# Nanobody mutations against a Streptococcus response regulator

The target is a LytR/AlgR family response regulator transcription factor from Streptococcus, possibly a single domain of it.

Target sequence: MTDAELQEAIDSVLLHAYHNLSQTVSESAFVFKNGHSHIQVPFADILYFETSPTIHKVVLTTKSGHMEFYGKVSDIAKADDRLYQSHRSFVVNPENIVEVDRTNGIVHFENGESCFFSKLKLRGLIDRIEGR

Starting nanobody, numbered sequentially along the chain: QVQLVESGGGLVQPGGSLRLSCAASGIIGNIIMTGWYRQAPGKQRELVARSIGGYSTKYADSVKGRFTISRDNDKSTVYLQMNSLKPEDTAVYYCNIVQRYPDDDDTSDSWGQGTQVTVSS

Predicted complex (target, then binder):
């Protein structure tokens, strides 16, 4: 094996490893970016997003905490098909739902967190939970 | 029309206690969320305590263990018990109630006018 052939083989392995790693990170993360905000969080940690009492802001609740950033819940639902807008004020991650209270219109998550869904959104919500 | 009237605010020394009340009238649906928010001068309004469906309760980290949200369903009254008060708790406190209407699946947010809490030695 010549030095040139060895260098080419090494370069090819590194390029493939880089591409595989980059793809894995993209699929495992939620990324949201607009003119004011750039957030990136592990998708599996997301419970829900909620409209903030502060105008033009959204609160993200994760398994470990929460953060506030500029945005709208409707734009967040459009940014990632894995999320579902359950209510005008809430966008949920169906992967982390543990129970749906149909009587009171409440979604329950791991860690005891909860938010709302509207009746018109119930079928779509159940489809997302079951299609997981 | 829903009207929320807060009471129980006032001046208190550090370490003291206050109990805020929020009397709701005009509720025609089911109350599905109750909450207390506060706003200090020059700051944005922040969540203090929130109860969803009576099962899920969330507190700001700064008040956890000192404040307790509760509700008297018979009187449509929401409470915030505030213990071990600190100067940084000084703010206007606002009651928030969300009801769900039985016939059209709609929800509505209602806010009180606020009650002043001042913690000062």
């Amino acid at each position: 094996m010549t030095d040139a052939e060895l260098q080419e083989a090494i370069d090819s392995v590194l390029l493939h490893a880089y591409h595989n790693l980059s793809q894995t990170v993209s699929e495992s993360a939620f990324v949201f970016k607009n003119g004011h905000s750039h957030i990136q969080v592990p998708f599996a940690d997301i419970l829900y997003f909620e409209t903030s009492p502060t105008i033009h802001k959204v609160v993200l609740t994760t398994k470990s905490g929460h953060m506030e950033f500029y945005g709208k819940v409707s734009d967040i639902a459009k940014a990632d098909d894995r999320l579902y807008q359950s209510h005008r004020s809430f966008v949920v991650n169906p992967e982390n739902i543990v129970e749906v209270d149909r009587t009171n219109g409440i979604v329950h998550f791991e860690n005891g967190e909860s938010c709302f869904f509207s009746k018109l959104k119930l079928r779509g919500l159940i489809d997302r939970i079951e299609g997981r | 029309q829903v009207q929320l009237v807060e009471s129980g605010g006032g001046l208190v020394q550090p370490g003291g206690s206050l109990r805020l009340s929020c009397a709701a009238s005009g509720i025609i649906g089911n109350i599905i969320m109750t909450g207390w928010y506060r706003q200090a001068p020059g700051k944005q309004r922040e969540l203090v305590a929130r109860s969803i469906g009576g099962y899920s309760t969330k507190y700001a980290d700064s008040v956890k263990g000192r404040f307790t949200i509760s509700r008297d369903n018979d009187k449509s009254t929401v409470y915030l018990q505030m213990n071990s008060l600190k100067p940084e708790d000084t703010a206007v406190y606002y009651c928030n109630i969300v009801q769900r209407y039985p016939d059209d699946d709609d929800t509505s947010d209602s806010w009180g006018q606020g009650t002043q809490v001042t913690v000062s030695s």

All structures and binding effects described here are computational predictions, not measurements.

## Candidate 1

What happens when the starting nanobody, the first reference, takes G to N at position 53 and S to T at 56 in CDR2, plus D to L at 105 in CDR3?

Result: Predicted binding is weaker, so the reference stays. Originally, binder G53 grazes target I106, binder S56 hydrogen-bonds to the backbone of target G112, and binder D105 lies against target S118 and K119, bonding to the latter's backbone. The candidate cannot be placed reliably, leaving the cause unknown.

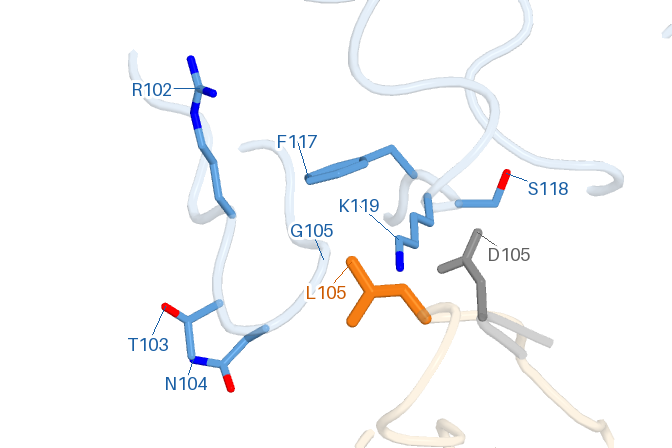
D to L at position 105 near target S118 and K119, with the old side chain gray, the new one orange and target residues blue. Dashes in these pictures mark polar contacts in a single prediction; the text follows the consensus of the predictions, so the two can differ.

## Candidate 2

How does M to K at position 33 in CDR1 fare alongside R to Y at 100 and S to E at 108 in CDR3?

Result: The predicted effect is negative, and none is kept. Binder R100 and S108 have only glancing contacts, but binder M33 rests on target F116. Putting a charge against that ring may be costly, though no dependable model of the complex confirms this.

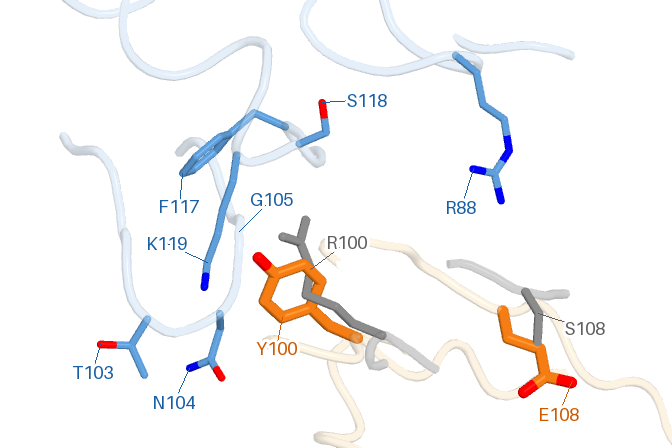
R to Y at position 100 and S to E at 108, with target R88, N104 and G105.

## Candidate 3

What does Y to R at position 55 in CDR2 do alone?

Result: This is a predicted gain and becomes the reference. The tyrosine only brushes target H108, whereas arginine packs against it and forms a salt bridge with target E99. A long, positive side chain seems to suit this patch. Binder I32, S56 and K58 also gain contacts with target N104, S114 and Y48, respectively.

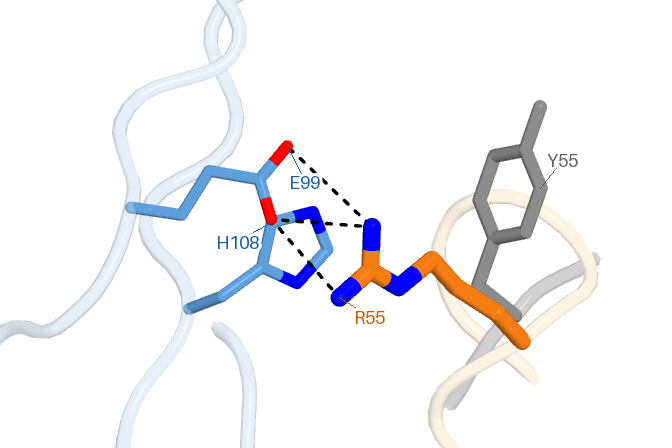
Y to R at position 55, with target E99 and H108.

## Candidate 4

What follows from I to W at position 52, S to T at 56 and R to Y at 100?

Result: Predicted binding is much weaker, and the reference holds. Binder I52 in CDR2 nestles against target I106, S114 and F116, where tryptophan may be too bulky. Backbone hydrogen bonds are also at stake, from binder S56 to target G112 and S114, and from binder R100 to target N104 and F117. The new binding arrangement is unresolved.

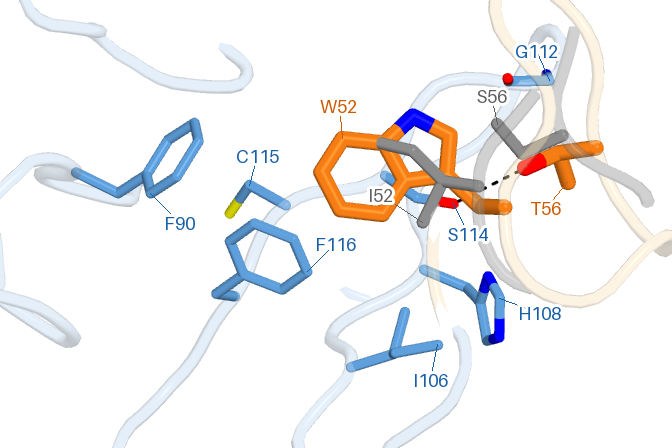
I to W at position 52 and S to T at 56, with target I106, G112, S114 and F116.

## Candidate 5

How does the nanobody respond to R to T at position 55, with V to I at 98 and T to M at 107 in CDR3?

Result: The set is expected to hurt and is dropped. Threonine cannot reproduce binder R55's salt bridge, and methionine lacks the hydroxyl of binder T107, which hydrogen-bonds to target H87 and R88. Isoleucine adds bulk where binder V98 meets target F116. With no trustworthy structure, these explanations remain tentative.

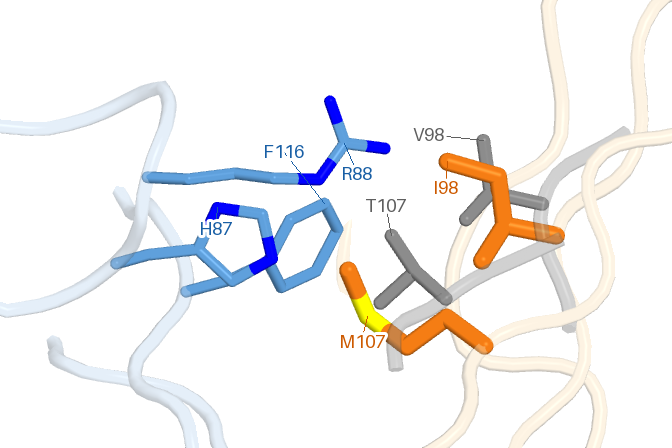
T to M at position 107 and V to I at 98, with target H87, R88 and F116.

## Candidate 6

What is the effect of I to N at position 52, S to T at 56 and D to S at 105?

Result: The predicted loss is large, so the reference is unchanged. Asparagine brings a polar amide to the spot where binder I52 meets hydrophobic target I106 and F116. Serine shortens binder D105, which lies along target S118 to L120. Either could matter, but the modelled placement is too uncertain to tell.

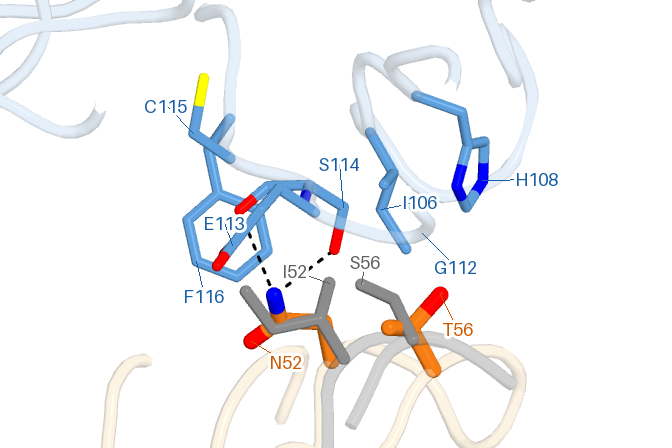
I to N at position 52 and S to T at 56, with target I106, S114 and F116.

## Candidate 7

What comes of R to K at position 55, S to T at 56 and D to E at 106 in CDR3?

Result: Together they are predicted to be strongly deleterious and are discarded. In the reference, binder R55 pairs with target E99, and binder D106 with target R88. Both replacements preserve charge but alter reach, which might disturb these salt bridges. No credible complex emerges to check this.

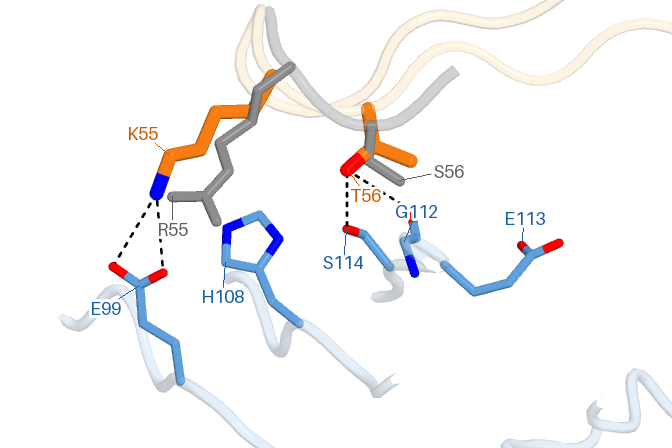
S to T at position 56 and R to K at 55, with target E99, H108, G112 and S114.

## Candidate 8

How does K to R at framework-adjacent CDR2 position 58 combine with R to Y at 100 and Y to P at 101 in CDR3?

Result: Predicted binding is stronger, and all three enter the reference. Binder R58 keeps lysine's bonds to target Y48, T61 and E113 and adds target H66 and E50, plausibly because arginine offers more hydrogen-bond donors. Binder Y100 trades arginine's hydrogen bonds for packing across target T103, N104, G105 and K119. Binder position 101, previously without steady contact, now bonds through its backbone to target K119, while binder D105 loses some contacts. Y100 also appears in two earlier losses, so context seems to matter, and no mutation earns sole credit.

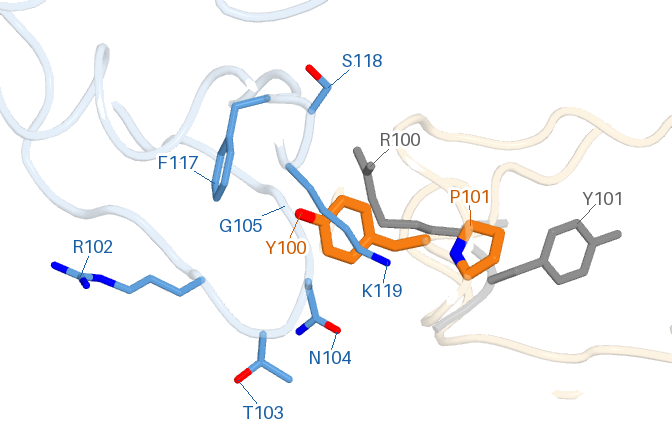
R to Y at position 100 and Y to P at 101, with target T103, N104, G105 and K119.

## Candidate 9

What happens in CDR3 with D to E at position 104, D to P at 105 and S to T at 108?

Result: The predicted effect is positive, making this the new reference. Binder positions 104 and 105 retain their backbone bonds to target K119, although 105 leaves target L120, and 108 still has no steady partner. Binder D109 gains a salt bridge with target R88, while binder P102 loses a bond to target K119. Proline may steady the loop, but the contacts explain little.

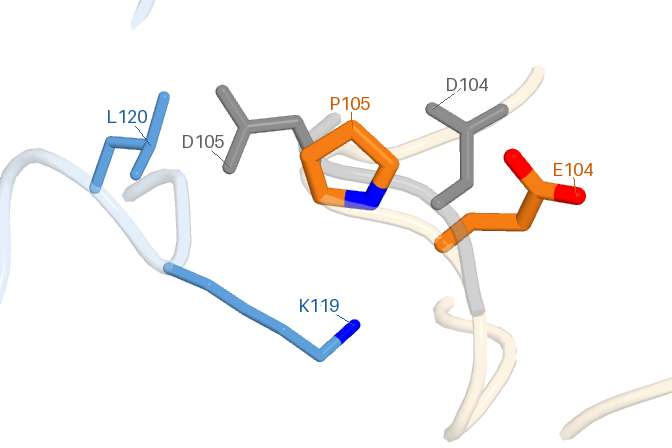
D to P at position 105 and D to E at 104, with target K119 and L120.

## Candidate 10

How do S to R at position 56, P to E at 105 and D to Y at 106 affect the interface?

Result: They are expected to hurt substantially and are not adopted. Binder D106 bonds to target H87 and R88 and packs on target S118, but uncharged tyrosine merely skims target R88. Binder E105 loses proline's backbone bond to target K119, and binder position 56 shifts from target E113 and S114 to G112. Binder Y100 and P101 also release target K119, suggesting that CDR3 loosens broadly.

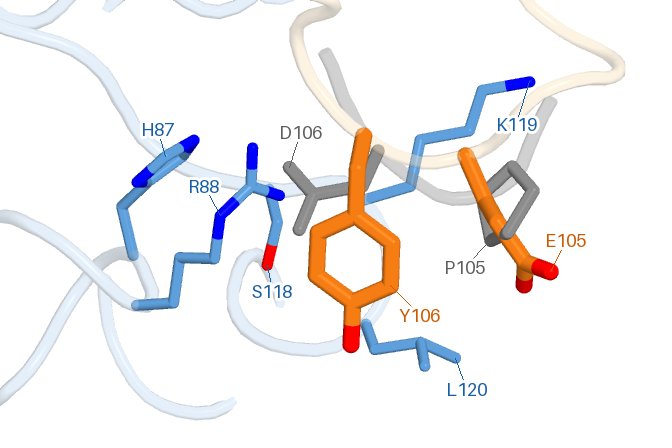
D to Y at position 106 and P to E at 105, with target H87, R88 and K119.

## Candidate 11

What does D to E at position 109 in CDR3 do alone?

Result: It is predicted to be neutral, and the aspartate stays. The longer glutamate loses the salt bridge with target R88 and finds no steady replacement. That bridge therefore appears dispensable, perhaps because binder D106 already pairs with the same arginine.

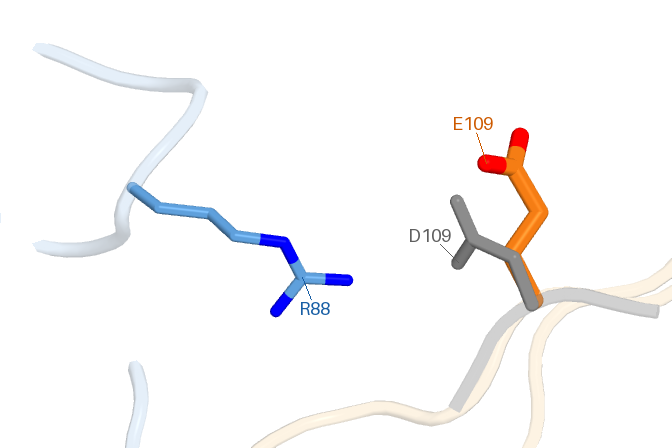
D to E at position 109, with target R88.

## Candidate 12

What follows from N to Y at position 30 in CDR1, R to V at 55 and S to T at 56?

Result: Predicted binding is about the same, so the reference remains. Binder V55 gives up target E99 and H108. Binder Y30 swaps a hydrogen bond to target N104 for packing on target N104 and I106, and binder T56 adds hydrogen bonds to target G112 and S114. These changes may offset one another. Threonine at 56, present in several earlier losses, can evidently be accommodated here.

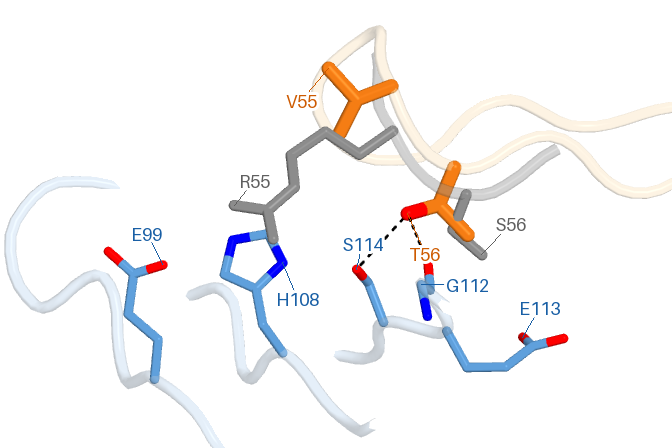
S to T at position 56 and R to V at 55, with target E99, H108, G112 and S114.

## Candidate 13

How does CDR3 respond to Y to F at position 100, P to L at 102 and T to Y at 107?

Result: This is a predicted loss and is set aside. Binder F100 retains all of tyrosine's packing partners, and binder L102 gains a backbone bond to target K119. However, binder Y107 only rests against target H87, where threonine hydrogen-bonds, and binder D109 loses its salt bridge. Since that bridge seems dispensable, position 107 is a plausible, unproven cause.

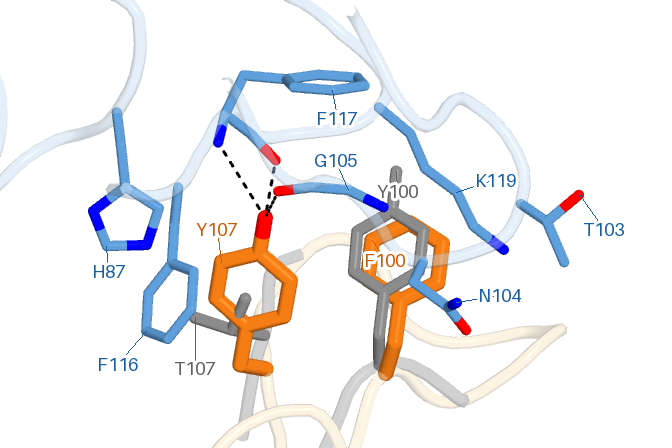
Y to F at position 100 and T to Y at 107, with target H87, N104, F116 and K119.

## Candidate 14

What is the effect of G to A at position 54 in CDR2, Y to D at 100 and P to D at 105?

Result: Predicted binding is far weaker, and the reference stands. Binder D100 forms a salt bridge with target K119 but abandons the ring's broad packing, probably a poor trade. Binder D105 keeps its backbone bond and touches target L120, while position 54 has no steady contact either way. Binder R55 and D106 also lose hydrogen bonds to target H108 and H87, respectively.

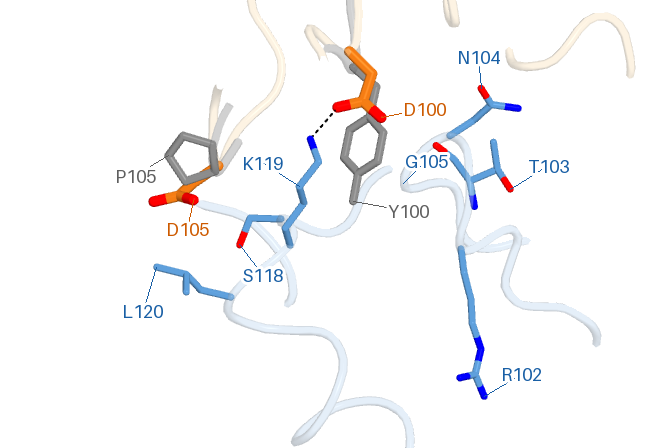
Y to D at position 100 and P to D at 105, with target T103, N104, K119 and L120.

## Candidate 15

What does Y to I at position 100 do alone?

Result: It is predicted to be deleterious, so tyrosine is retained. Isoleucine makes only faint contact with target N104, G105 and K119, and binder P101 loses its backbone bond to target K119. Hydrophobicity alone seems insufficient, as this surface appears to suit a broad, flat ring.

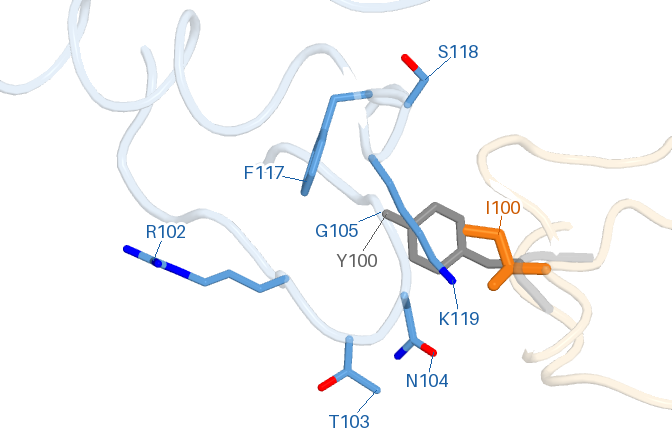
Y to I at position 100, with target N104, G105 and K119.

## What the predictions favor

The best design is candidate 9, which also carries the mutations of candidates 3 and 8. Its interface is modelled with confidence, and its predicted binding is much stronger than the starting nanobody's.

Final sequence: QVQLVESGGGLVQPGGSLRLSCAASGIIGNIIMTGWYRQAPGKQRELVARSIGGRSTRYADSVKGRFTISRDNDKSTVYLQMNSLKPEDTAVYYCNIVQYPPDEPDTTDSWGQGTQVTVSS

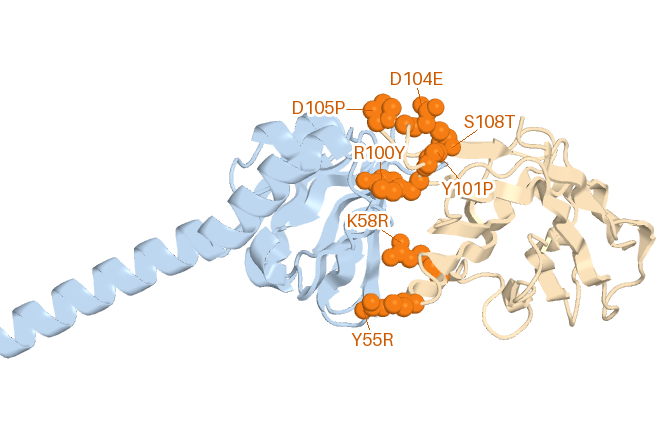
The final complex, with the target pale blue, the binder pale orange and side chains that differ from the start as orange spheres.

The predictions favor a hydrophobic core of binder I32, M33, I52 and V98 around target F116. Beside it, they favor positive CDR2 residues: R50 facing target E50, R58 facing target E113, and R55 facing target E99, though the last can be replaced in some combinations.

In CDR3, they favor an aromatic ring at 100 across target T103 to G105 and K119, with the backbone of binder P101, E104 and P105 holding target K119. A short acid at 106 and a small hydroxyl side chain at 107 suit target R88 and H87, while the salt bridge from binder 109 appears optional.

The clearest mutation to avoid is Y to I at position 100. Evidence from combined mutations also cautions against an acid at 100, a charge at 33, bulky or polar residues at 52, and large side chains at 106 or 107.